Student: The target, a DUF721 domain-containing protein from unclassified Candidatus Gracilibacteria, has a lone tryptophan on a helix at the binding site. Facing it is an antibody Fv.

The target sequence is MRICYFILKSMKLHLSEQKKILFIKTSVWNSIKNIFQVKKDLDISKYLISIKILENKVIIRTNKPIFNSEAILLEDEIKGEINQKLKKAEIDFEFELIYK

The starting antibody is VH: QVQLPESGPRLVKPSETLSLTCSVSGESITSSDYLWTWIRQHPGKGLEWIGNIDYSGSANYSPSLKTRLTISIDTSKNQFYLRLNSATAADTAVYYCARRPNMLSPGFDFGDNMDVWGQGTTVTVSS VL: DIVMTQSPLSLPVTPGEPASISCRSSQSLADEFGLQFLDWYLQKPGQSPQLLIYLASNRLSGVPDRFSGSGSGTYFTLKISRVEAEDVGVYYCMQNLQPPYTFGQGTKVEIK

Here is the predicted structure of the unmutated complex.
């Protein structure tokens, strides 16, 4: 199924949405790194595999399952920092963090 | 694992066309996540972005080269190309091809190899 | 075109010393959300350039933590907390905000 009119109209919206998505991914990535550095004195840059955004879900994959457990315990701090960055950028985005 | 060897003539005569091929191995050039890029480095000098192309054939060119420059892609051969017409001695340089991330792509991911560069090929423009 | 200006152009160091390289852009590298489209590259002698830091401050996986990037708008800094022998080469900043993408002139870091 193809929507040609929708494709043309959505090109400008798509670029703006792409930039917002990049900002959200960057905010999530940096907030997780910062919270672990502050709370655990640990640089986790090499353990993060991916961040994907699907609707209201932010899916974080790592190569170290124990970090997933630690991130769940730190979820309030992590979401708090993400929400501060989103508020400053005037982005209204409700989300759930999912660790895999 | 991903490799981007550059190939083409190493000596080009003035006024002729400088033509290079970047052969991509270890992944498909059809990914929308990347910009297939040419960069050059003149002898003893810094880096100069020449242009890029995405998998659909949409290209961007350096304004200083745009009137002489064509970048193209052949997804069936997993290759992309540089063609610089009317070569002069000022085009003598090491030419690199590179896979650079399109950070605005929906598939962009911090965990990927960000840049992958070829080893570079020296092209001399001389009579 | 966005002009990128690095300082210093030559930086002799003693191993174990810190090093600092600055990069200025002729216009802001921030997008509408405040992301800073500034990358740092190292070209070691005889090698292709390699990316070290993207979006001003994000270290690529495998880059030692002695490298750090900072800055916003038009002024950016790369720091090496303790220079090692393998850190010699030419460092370039590059703006990744808009075509034509442009590099600074390079900063040659060498052991004195």
């Amino acid at each position: 199924m193809r929507i040609c009119y929708f494709i043309l109209k959505s090109m400008k919206l798509h670029l703006s949405e792409q930039k917002k998505i990049l900002f959200i991914k960057t905010s999530v990535w940096n907030s997780i790194k910062n919270i672990f550095q502050v709370k655990k004195d640990l640089d986790i840059s090499k353990y993060l595999i991916s961040i994907k955004i699907l609707e209201n879900k932010v899916i974080i994959r790592t190569n170290k399952p124990i970090f997933n457990s630690e991130a769940i315990l730190l979820e309030d701090e992590i979401k708090g920092e993400i929400n501060q960055k989103l508020k400053k950028a005037e982005i209204d985005f409700e989300f759930e963090l999912i660790y895999k | 694992q991903v490799q981007l060897p550059e190939s083409g003539p190493r000596l080009v005569k003035p006024s002729e066309t400088l033509s290079l091929t970047c052969s991509v191995s270890g992944e498909s050039i059809t990914s929308s996540d990347y910009l297939w890029t040419w960069i050059r480095q003149h002898p003893g000098k810094g880096l100069e972005w020449i242009g890029n192309i995405d998998y659909s054939g949409s290209a961007n060119y350096s304004p200083s080269l745009k009137t002489r420059l064509t970048i193209s892609i052949d997804t069936s051969k997993n290759q992309f190309y540089l063609r610089l017409n009317s070569a002069t001695a000022a085009d003598t340089a090491v030419y690199y091809c590179a896979r650079r991330p399109n950070m605005l792509s929906p598939g962009f991911d911090f965990g990927d190899n960000m840049d992958v560069w070829g080893q570079g090929t020296t092209v001399t423009v001389s009579s | 075109d966005i002009v990128m200006t690095q300082s210093p152009l030559s930086l002799p160091v003693t191993p174990g010393e810190p090093a600092s390289i600055s990069c200025r852009s002729s216009q802001s590298l921030a997008d509408e959300f405040g992301l800073q489209f500034l990358d740092w590259y190292l070209q070691k002698p005889g090698q292709s350039p390699q990316l070290l830091i993207y979006l001003a401050s994000n270290r690529l996986s495998g880059v030692p933590d002695r490298f750090s990037g900072s800055g916003s708008g038009t002024y950016f800094t790369l720091k090496i907390s303790r220079v090692e022998a393998e850190d010699v080469g030419v460092y370039y900043c590059m703006q990744n905000l808009q075509p034509p993408y442009t590099f600074g002139q390079g900063t040659k870091v060498e052991i004195k």

How do they meet?

Tutor: Structures and binding outcomes here are all computed, not measured. HC and LC mark the antibody's heavy and light chains, each numbered sequentially, and unprefixed residues are the target's. The tryptophan is Trp29. CDR-H3 lies along its helix and reaches a strand at Ser50 and Ile51, while CDR-L1 covers Lys19, Leu22, Phe23 and Thr26. Each round is compared with the baseline, the best design so far.

Student: Will the target be bound less tightly with tyrosine in place of LC Phe33?

Tutor: No, about equally tightly in the prediction. Either ring packs against Lys19, Lys20, Phe23 and Ile91, so the hydroxyl seems to add little. Elsewhere, HC Asp109 loses its hydrogen bond to the Ile51 backbone. The baseline stands.

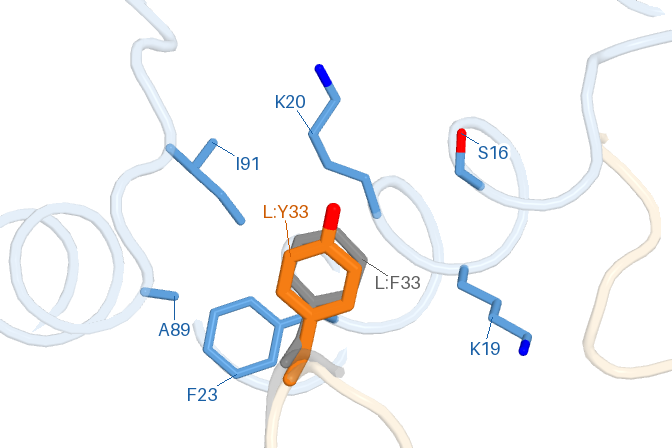
Tyrosine in place of LC Phe33 near Lys19, Lys20, Phe23 and Ile91, with the old side chain gray, the new one orange and target residues blue. Here and below, any dashes link polar atoms that lie close in one sampled model; the description keeps to bonds found in a majority of the models.

Student: Which way do tryptophan in place of HC Pro106 and tyrosine in place of LC Asn58 push binding?

Tutor: Predicted binding stays put. LC Tyr58 packs on Thr26 and Trp29 and hydrogen-bonds to Asn30, which the asparagine only grazes. But HC Trp106 lacks the proline's backbone bond to Lys25, the pose shifts, and HC Met103 leaves Leu22. Gains and losses may cancel, and neither mutation is kept.

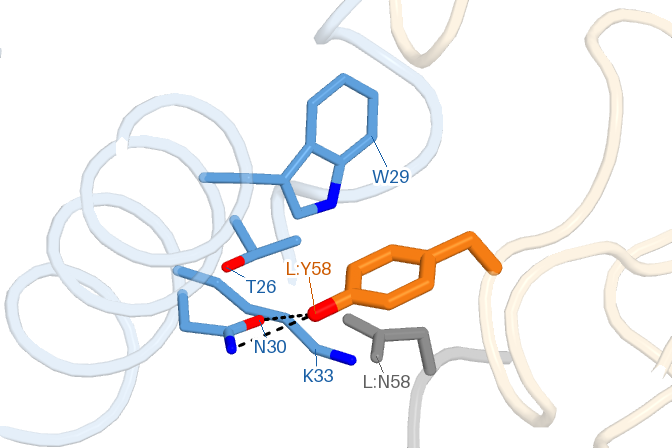
Tyrosine in place of LC Asn58, with Thr26, Trp29, Asn30 and Lys33.

Student: Does tyrosine in place of HC Phe108 leave binding unchanged?

Tutor: No, predicted binding goes up, making this the baseline. The residue keeps its backbone bond to Lys25 but stops packing on Leu22. HC Phe110 picks up Leu22 and forms a backbone-to-backbone hydrogen bond with Ile51, while HC Pro106 and HC Asp109 each lose a hydrogen bond. The benefit may come from how the loop settles.

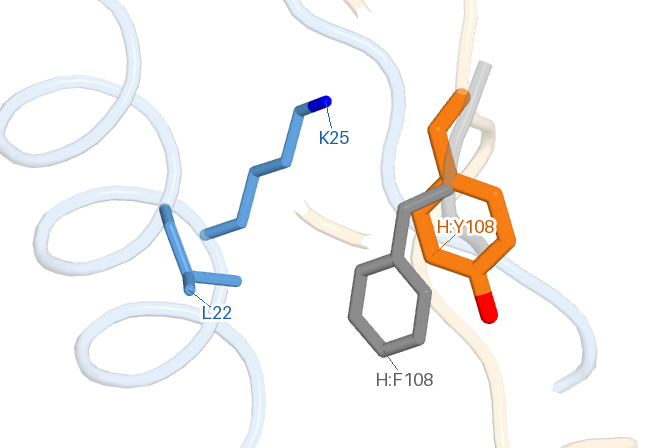
Tyrosine in place of HC Phe108, with Leu22 and Lys25.

Student: Is the hold weaker with leucine in place of HC Asp109?

Tutor: No, it is modelled as much the same. Aspartate rests against Ser50 and Lys52, leucine against Lys52 alone. A hydrophobic side chain seems to offer no advantage on this polar stretch, and it is dropped.

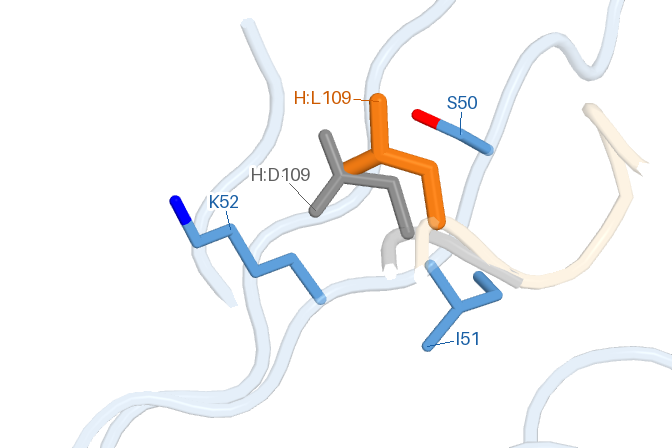
Leucine in place of HC Asp109, with Ser50, Ile51 and Lys52.

Student: Where do isoleucine in place of HC Leu104 and isoleucine in place of LC Phe37 take binding?

Tutor: Downward, by prediction, so both are discarded. HC Ile104 still meets Gln18 and Lys19 but misses Leu22, and LC Ile37 loses the ring's contact with that same leucine. Uncovering this hydrophobic side chain is a plausible cost, though the blame cannot be divided.

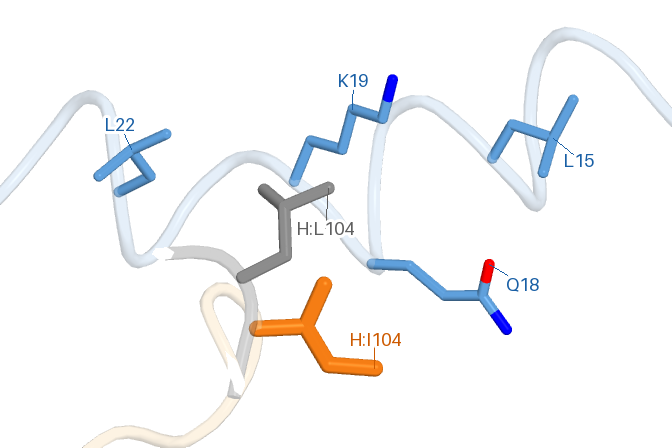
Isoleucine in place of HC Leu104, with Leu15, Gln18, Lys19 and Leu22.

Student: Is binding unchanged by alanine in place of HC Ser105 and glycine in place of LC Ser61?

Tutor: Yes, essentially, in the model. HC position 105 only brushes Lys25 either way, and LC position 61, in CDR-L2, has no lasting contact before or after. Both serines stay.

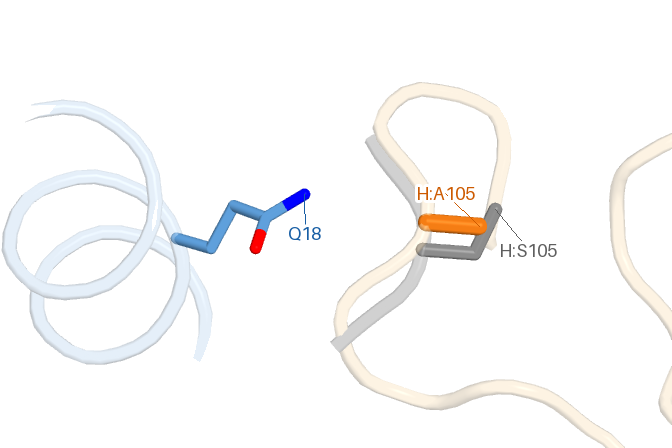
Alanine in place of HC Ser105, with Gln18.

Student: Will binding loosen with alanine in place of HC Gly111 and arginine in place of LC Tyr54?

Tutor: No, it is expected to be about as tight. The added methyl packs on Trp29 and Ile49, which glycine scarcely reaches, while the framework arginine loses the tyrosine's faint touch on Trp29. HC Phe110 gives up Leu22, Lys25 and its Ile51 bond, but HC Pro106 and HC Asp109 regain their hydrogen bonds. It looks like an even trade, and the baseline holds.

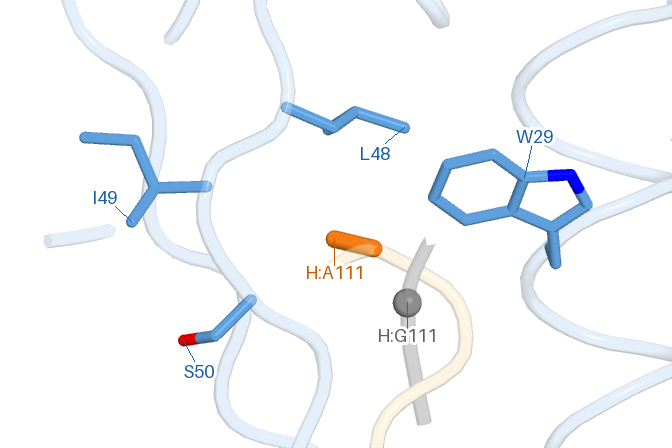
Alanine in place of HC Gly111, with Trp29, Leu48, Ile49 and Ser50.

Student: In which direction do lysine in place of LC Asp31 and tryptophan in place of LC Tyr54 move binding?

Tutor: Sharply downward in the prediction, and both are rejected. The aspartate sits just within reach of Lys19, whereas the lysine presses a like charge against it. LC Trp54 finds no stable contact, LC Leu35 slips off Thr26, and LC Arg59 nears Lys33, another positive pair. Repulsion is a likely contributor, though the tryptophan may also matter.

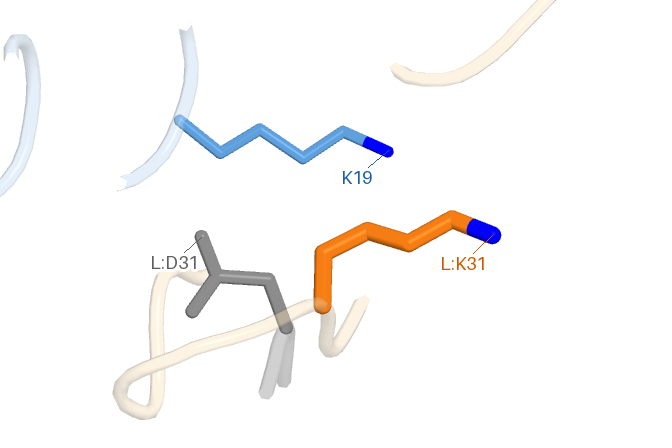
Lysine in place of LC Asp31, with Lys19.

Student: Do phenylalanine in place of LC Leu35 and leucine in place of LC Phe37 leave binding as it is?

Tutor: No, predicted binding falls steeply, and the baseline remains. In the baseline, LC Leu35 nestles against Leu22, Phe23 and Thr26, and LC Phe37 against Leu22. The variant has no reliable pose, so its contacts are unknown. Perhaps the fit depends on where each shape sits.

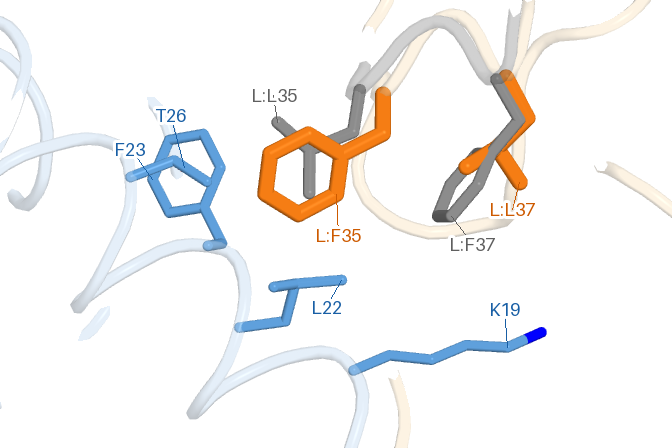
Phenylalanine in place of LC Leu35 and leucine in place of LC Phe37, laid onto the earlier pose, with Lys19, Leu22, Phe23 and Thr26.

Student: Is the target held less tightly with leucine in place of HC Gly111 and tyrosine in place of LC Ser61?

Tutor: Yes, less tightly as computed, so neither is kept. HC Leu111 packs on Trp29, Leu48, Ile49 and Ser50, and LC Tyr61 reaches Lys46. Yet HC Phe110 loses Leu22 and its Ile51 bond, this time with no hydrogen bonds gained elsewhere. Extra bulk may unseat that neighbor.

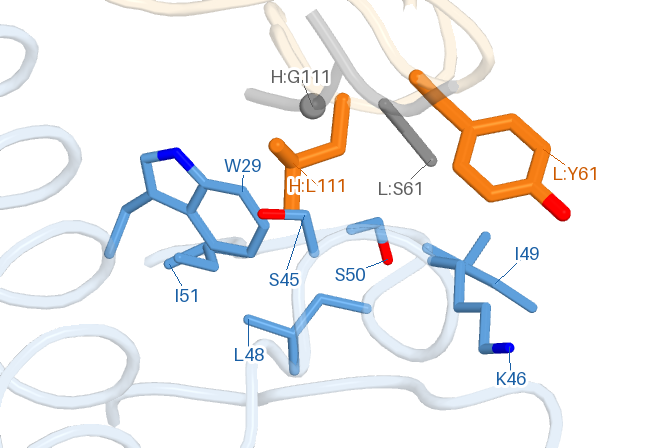
Leucine in place of HC Gly111 and tyrosine in place of LC Ser61, with Trp29, Lys46, Leu48, Ile49 and Ser50.

Student: How do phenylalanine in place of HC Leu104 and tyrosine in place of HC Phe110 shift binding?

Tutor: Downward, the prediction says, and both are set aside. Each keeps its old contacts. HC Phe104 adds a backbone bond to Gln18, and HC Tyr110 adds packing on Ile51 and a hydrogen bond to Thr26. These contacts don't explain the decline.

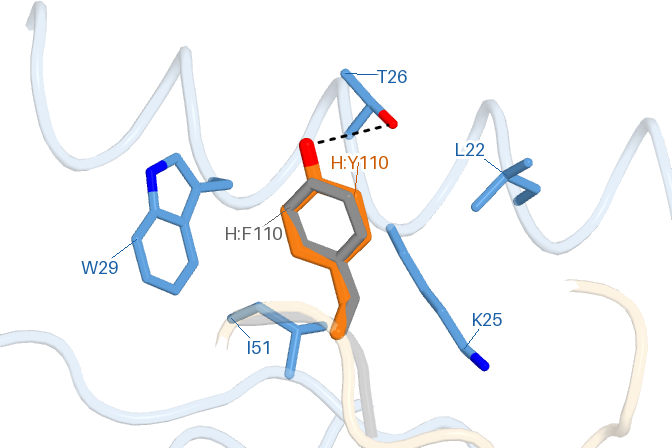
Tyrosine in place of HC Phe110, with Leu22, Lys25, Thr26, Trp29 and Ile51.

Student: Does binding stay level with leucine in place of HC Phe110 and tyrosine in place of LC Leu35?

Tutor: No, it is predicted to drop a long way, so the baseline stands. No trustworthy pose emerges. HC Phe110 normally spans Leu22, Lys25, Thr26 and Trp29, which leucine may be too small to do. Both variants with a ring at LC position 35 fare badly, hinting at crowding, but each carries a second mutation.

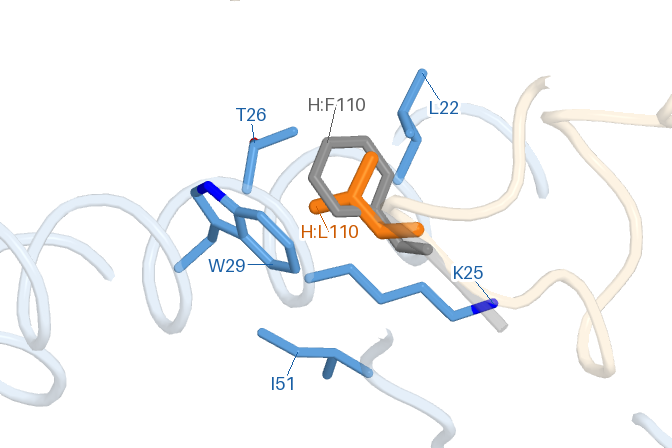
Leucine in place of HC Phe110, with Leu22, Lys25, Thr26, Trp29 and Ile51.

Student: Will the target be bound less tightly with glutamine in place of LC Glu32 and aspartate in place of LC Ser57?

Tutor: No, more tightly in the model, and both enter the baseline. The glutamate's salt bridge with Lys19 gives way to a light touch on Ser16, and LC position 57 has no steady contact either way. The contacts don't account for the gain, and neither mutation can be credited alone.

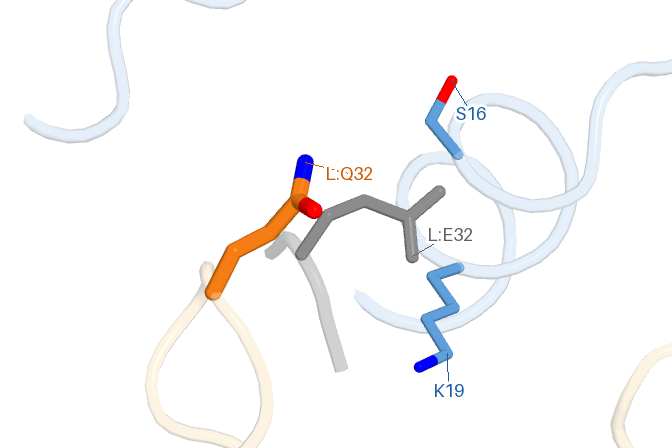
Glutamine in place of LC Glu32, with Ser16 and Lys19.

Student: Which way does arginine in place of HC Met103 push binding?

Tutor: Predicted binding goes down, so methionine stays. It packs on Leu22, whereas arginine hardly reaches it. A charged tip probably makes a poor partner for that nonpolar surface.

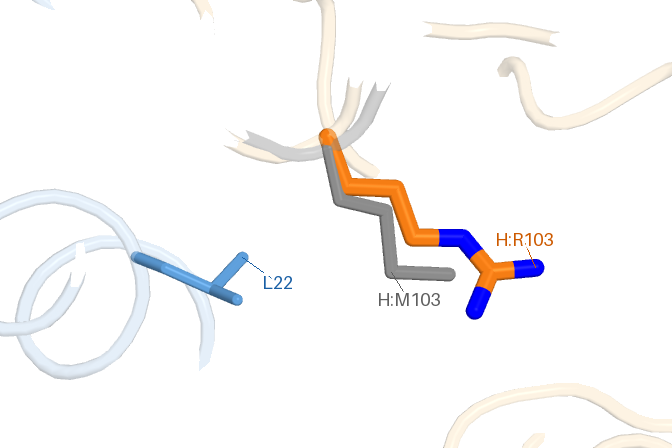
Arginine in place of HC Met103, with Leu22.

Student: Does tyrosine in place of HC Leu104 leave binding unchanged?

Tutor: Yes, about unchanged as modelled. In this baseline the leucine packs on Gln18 and Lys19, and tyrosine adds Leu22 without evident benefit. A ring seems tolerated here, but leucine is retained.

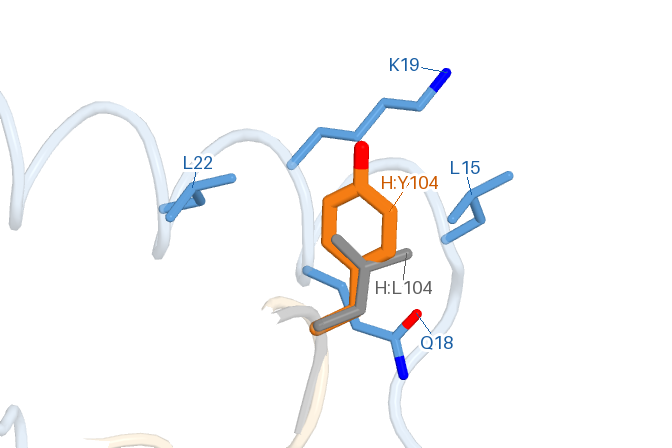
Tyrosine in place of HC Leu104, with Leu15, Gln18, Lys19 and Leu22.

Student: Does binding weaken with glutamate in place of HC Asp109 and histidine in place of HC Asn113?

Tutor: No, it is predicted to tighten, and both are adopted. In the baseline, aspartate forms a salt bridge with Lys52. The longer glutamate packs on Lys52, hydrogen-bonds to Ser50 and forms a salt bridge with Arg61, although HC Phe110 loses Leu22. HC position 113 makes no stable contact before or after, so glutamate's reach is the likelier cause, but it isn't isolated.

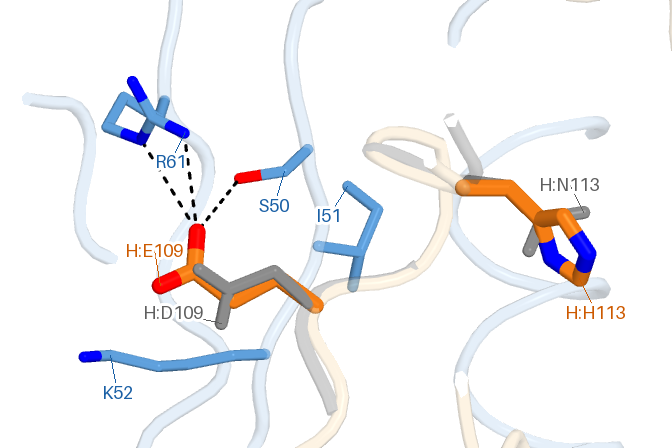
Glutamate in place of HC Asp109 and histidine in place of HC Asn113, with Ser50, Ile51, Lys52 and Arg61.

Student: Which design comes out best overall?

Tutor: That one, with HC Tyr108, HC Glu109, HC His113, LC Gln32 and LC Asp57. Its interface is confidently modelled, and its predicted binding is far better than the starting antibody's.

Its sequence is VH: QVQLPESGPRLVKPSETLSLTCSVSGESITSSDYLWTWIRQHPGKGLEWIGNIDYSGSANYSPSLKTRLTISIDTSKNQFYLRLNSATAADTAVYYCARRPNMLSPGYEFGDHMDVWGQGTTVTVSS VL: DIVMTQSPLSLPVTPGEPASISCRSSQSLADQFGLQFLDWYLQKPGQSPQLLIYLADNRLSGVPDRFSGSGSGTYFTLKISRVEAEDVGVYYCMQNLQPPYTFGQGTKVEIK

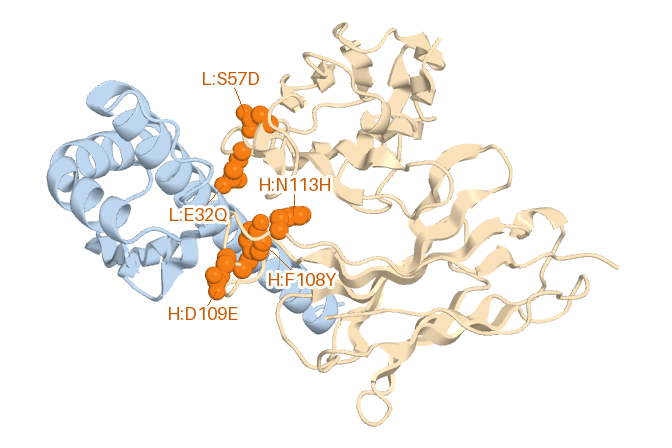
The whole final complex, with the target pale blue, the antibody pale orange and side chains that differ from the start as orange spheres.

Student: So what does this target want from a binder?

Tutor: The predictions favor hydrophobic cover on the helix: HC Met103, HC Tyr108, LC Leu35 and LC Phe37 around Leu22, HC Phe110 against Trp29, and an aromatic at LC position 33 by Phe23. HC position 104 takes leucine or tyrosine beside Gln18 and Lys19. Backbone hydrogen bonds tie HC Tyr108 to Lys25 and HC Phe110 to Ile51. On the strands, they favor acids that reach Arg61, as HC Glu109 and HC Asp112 do, though the LC Glu32 salt bridge with Lys19 appears dispensable.

They disfavor arginine at HC position 103. Less certainly, since these mutations come in pairs, they argue against positive charge beside Lys19, a ring at LC position 35, bulk at HC position 111, and replacing HC Phe110 or LC Phe37. More contacts alone do not ensure better predicted binding.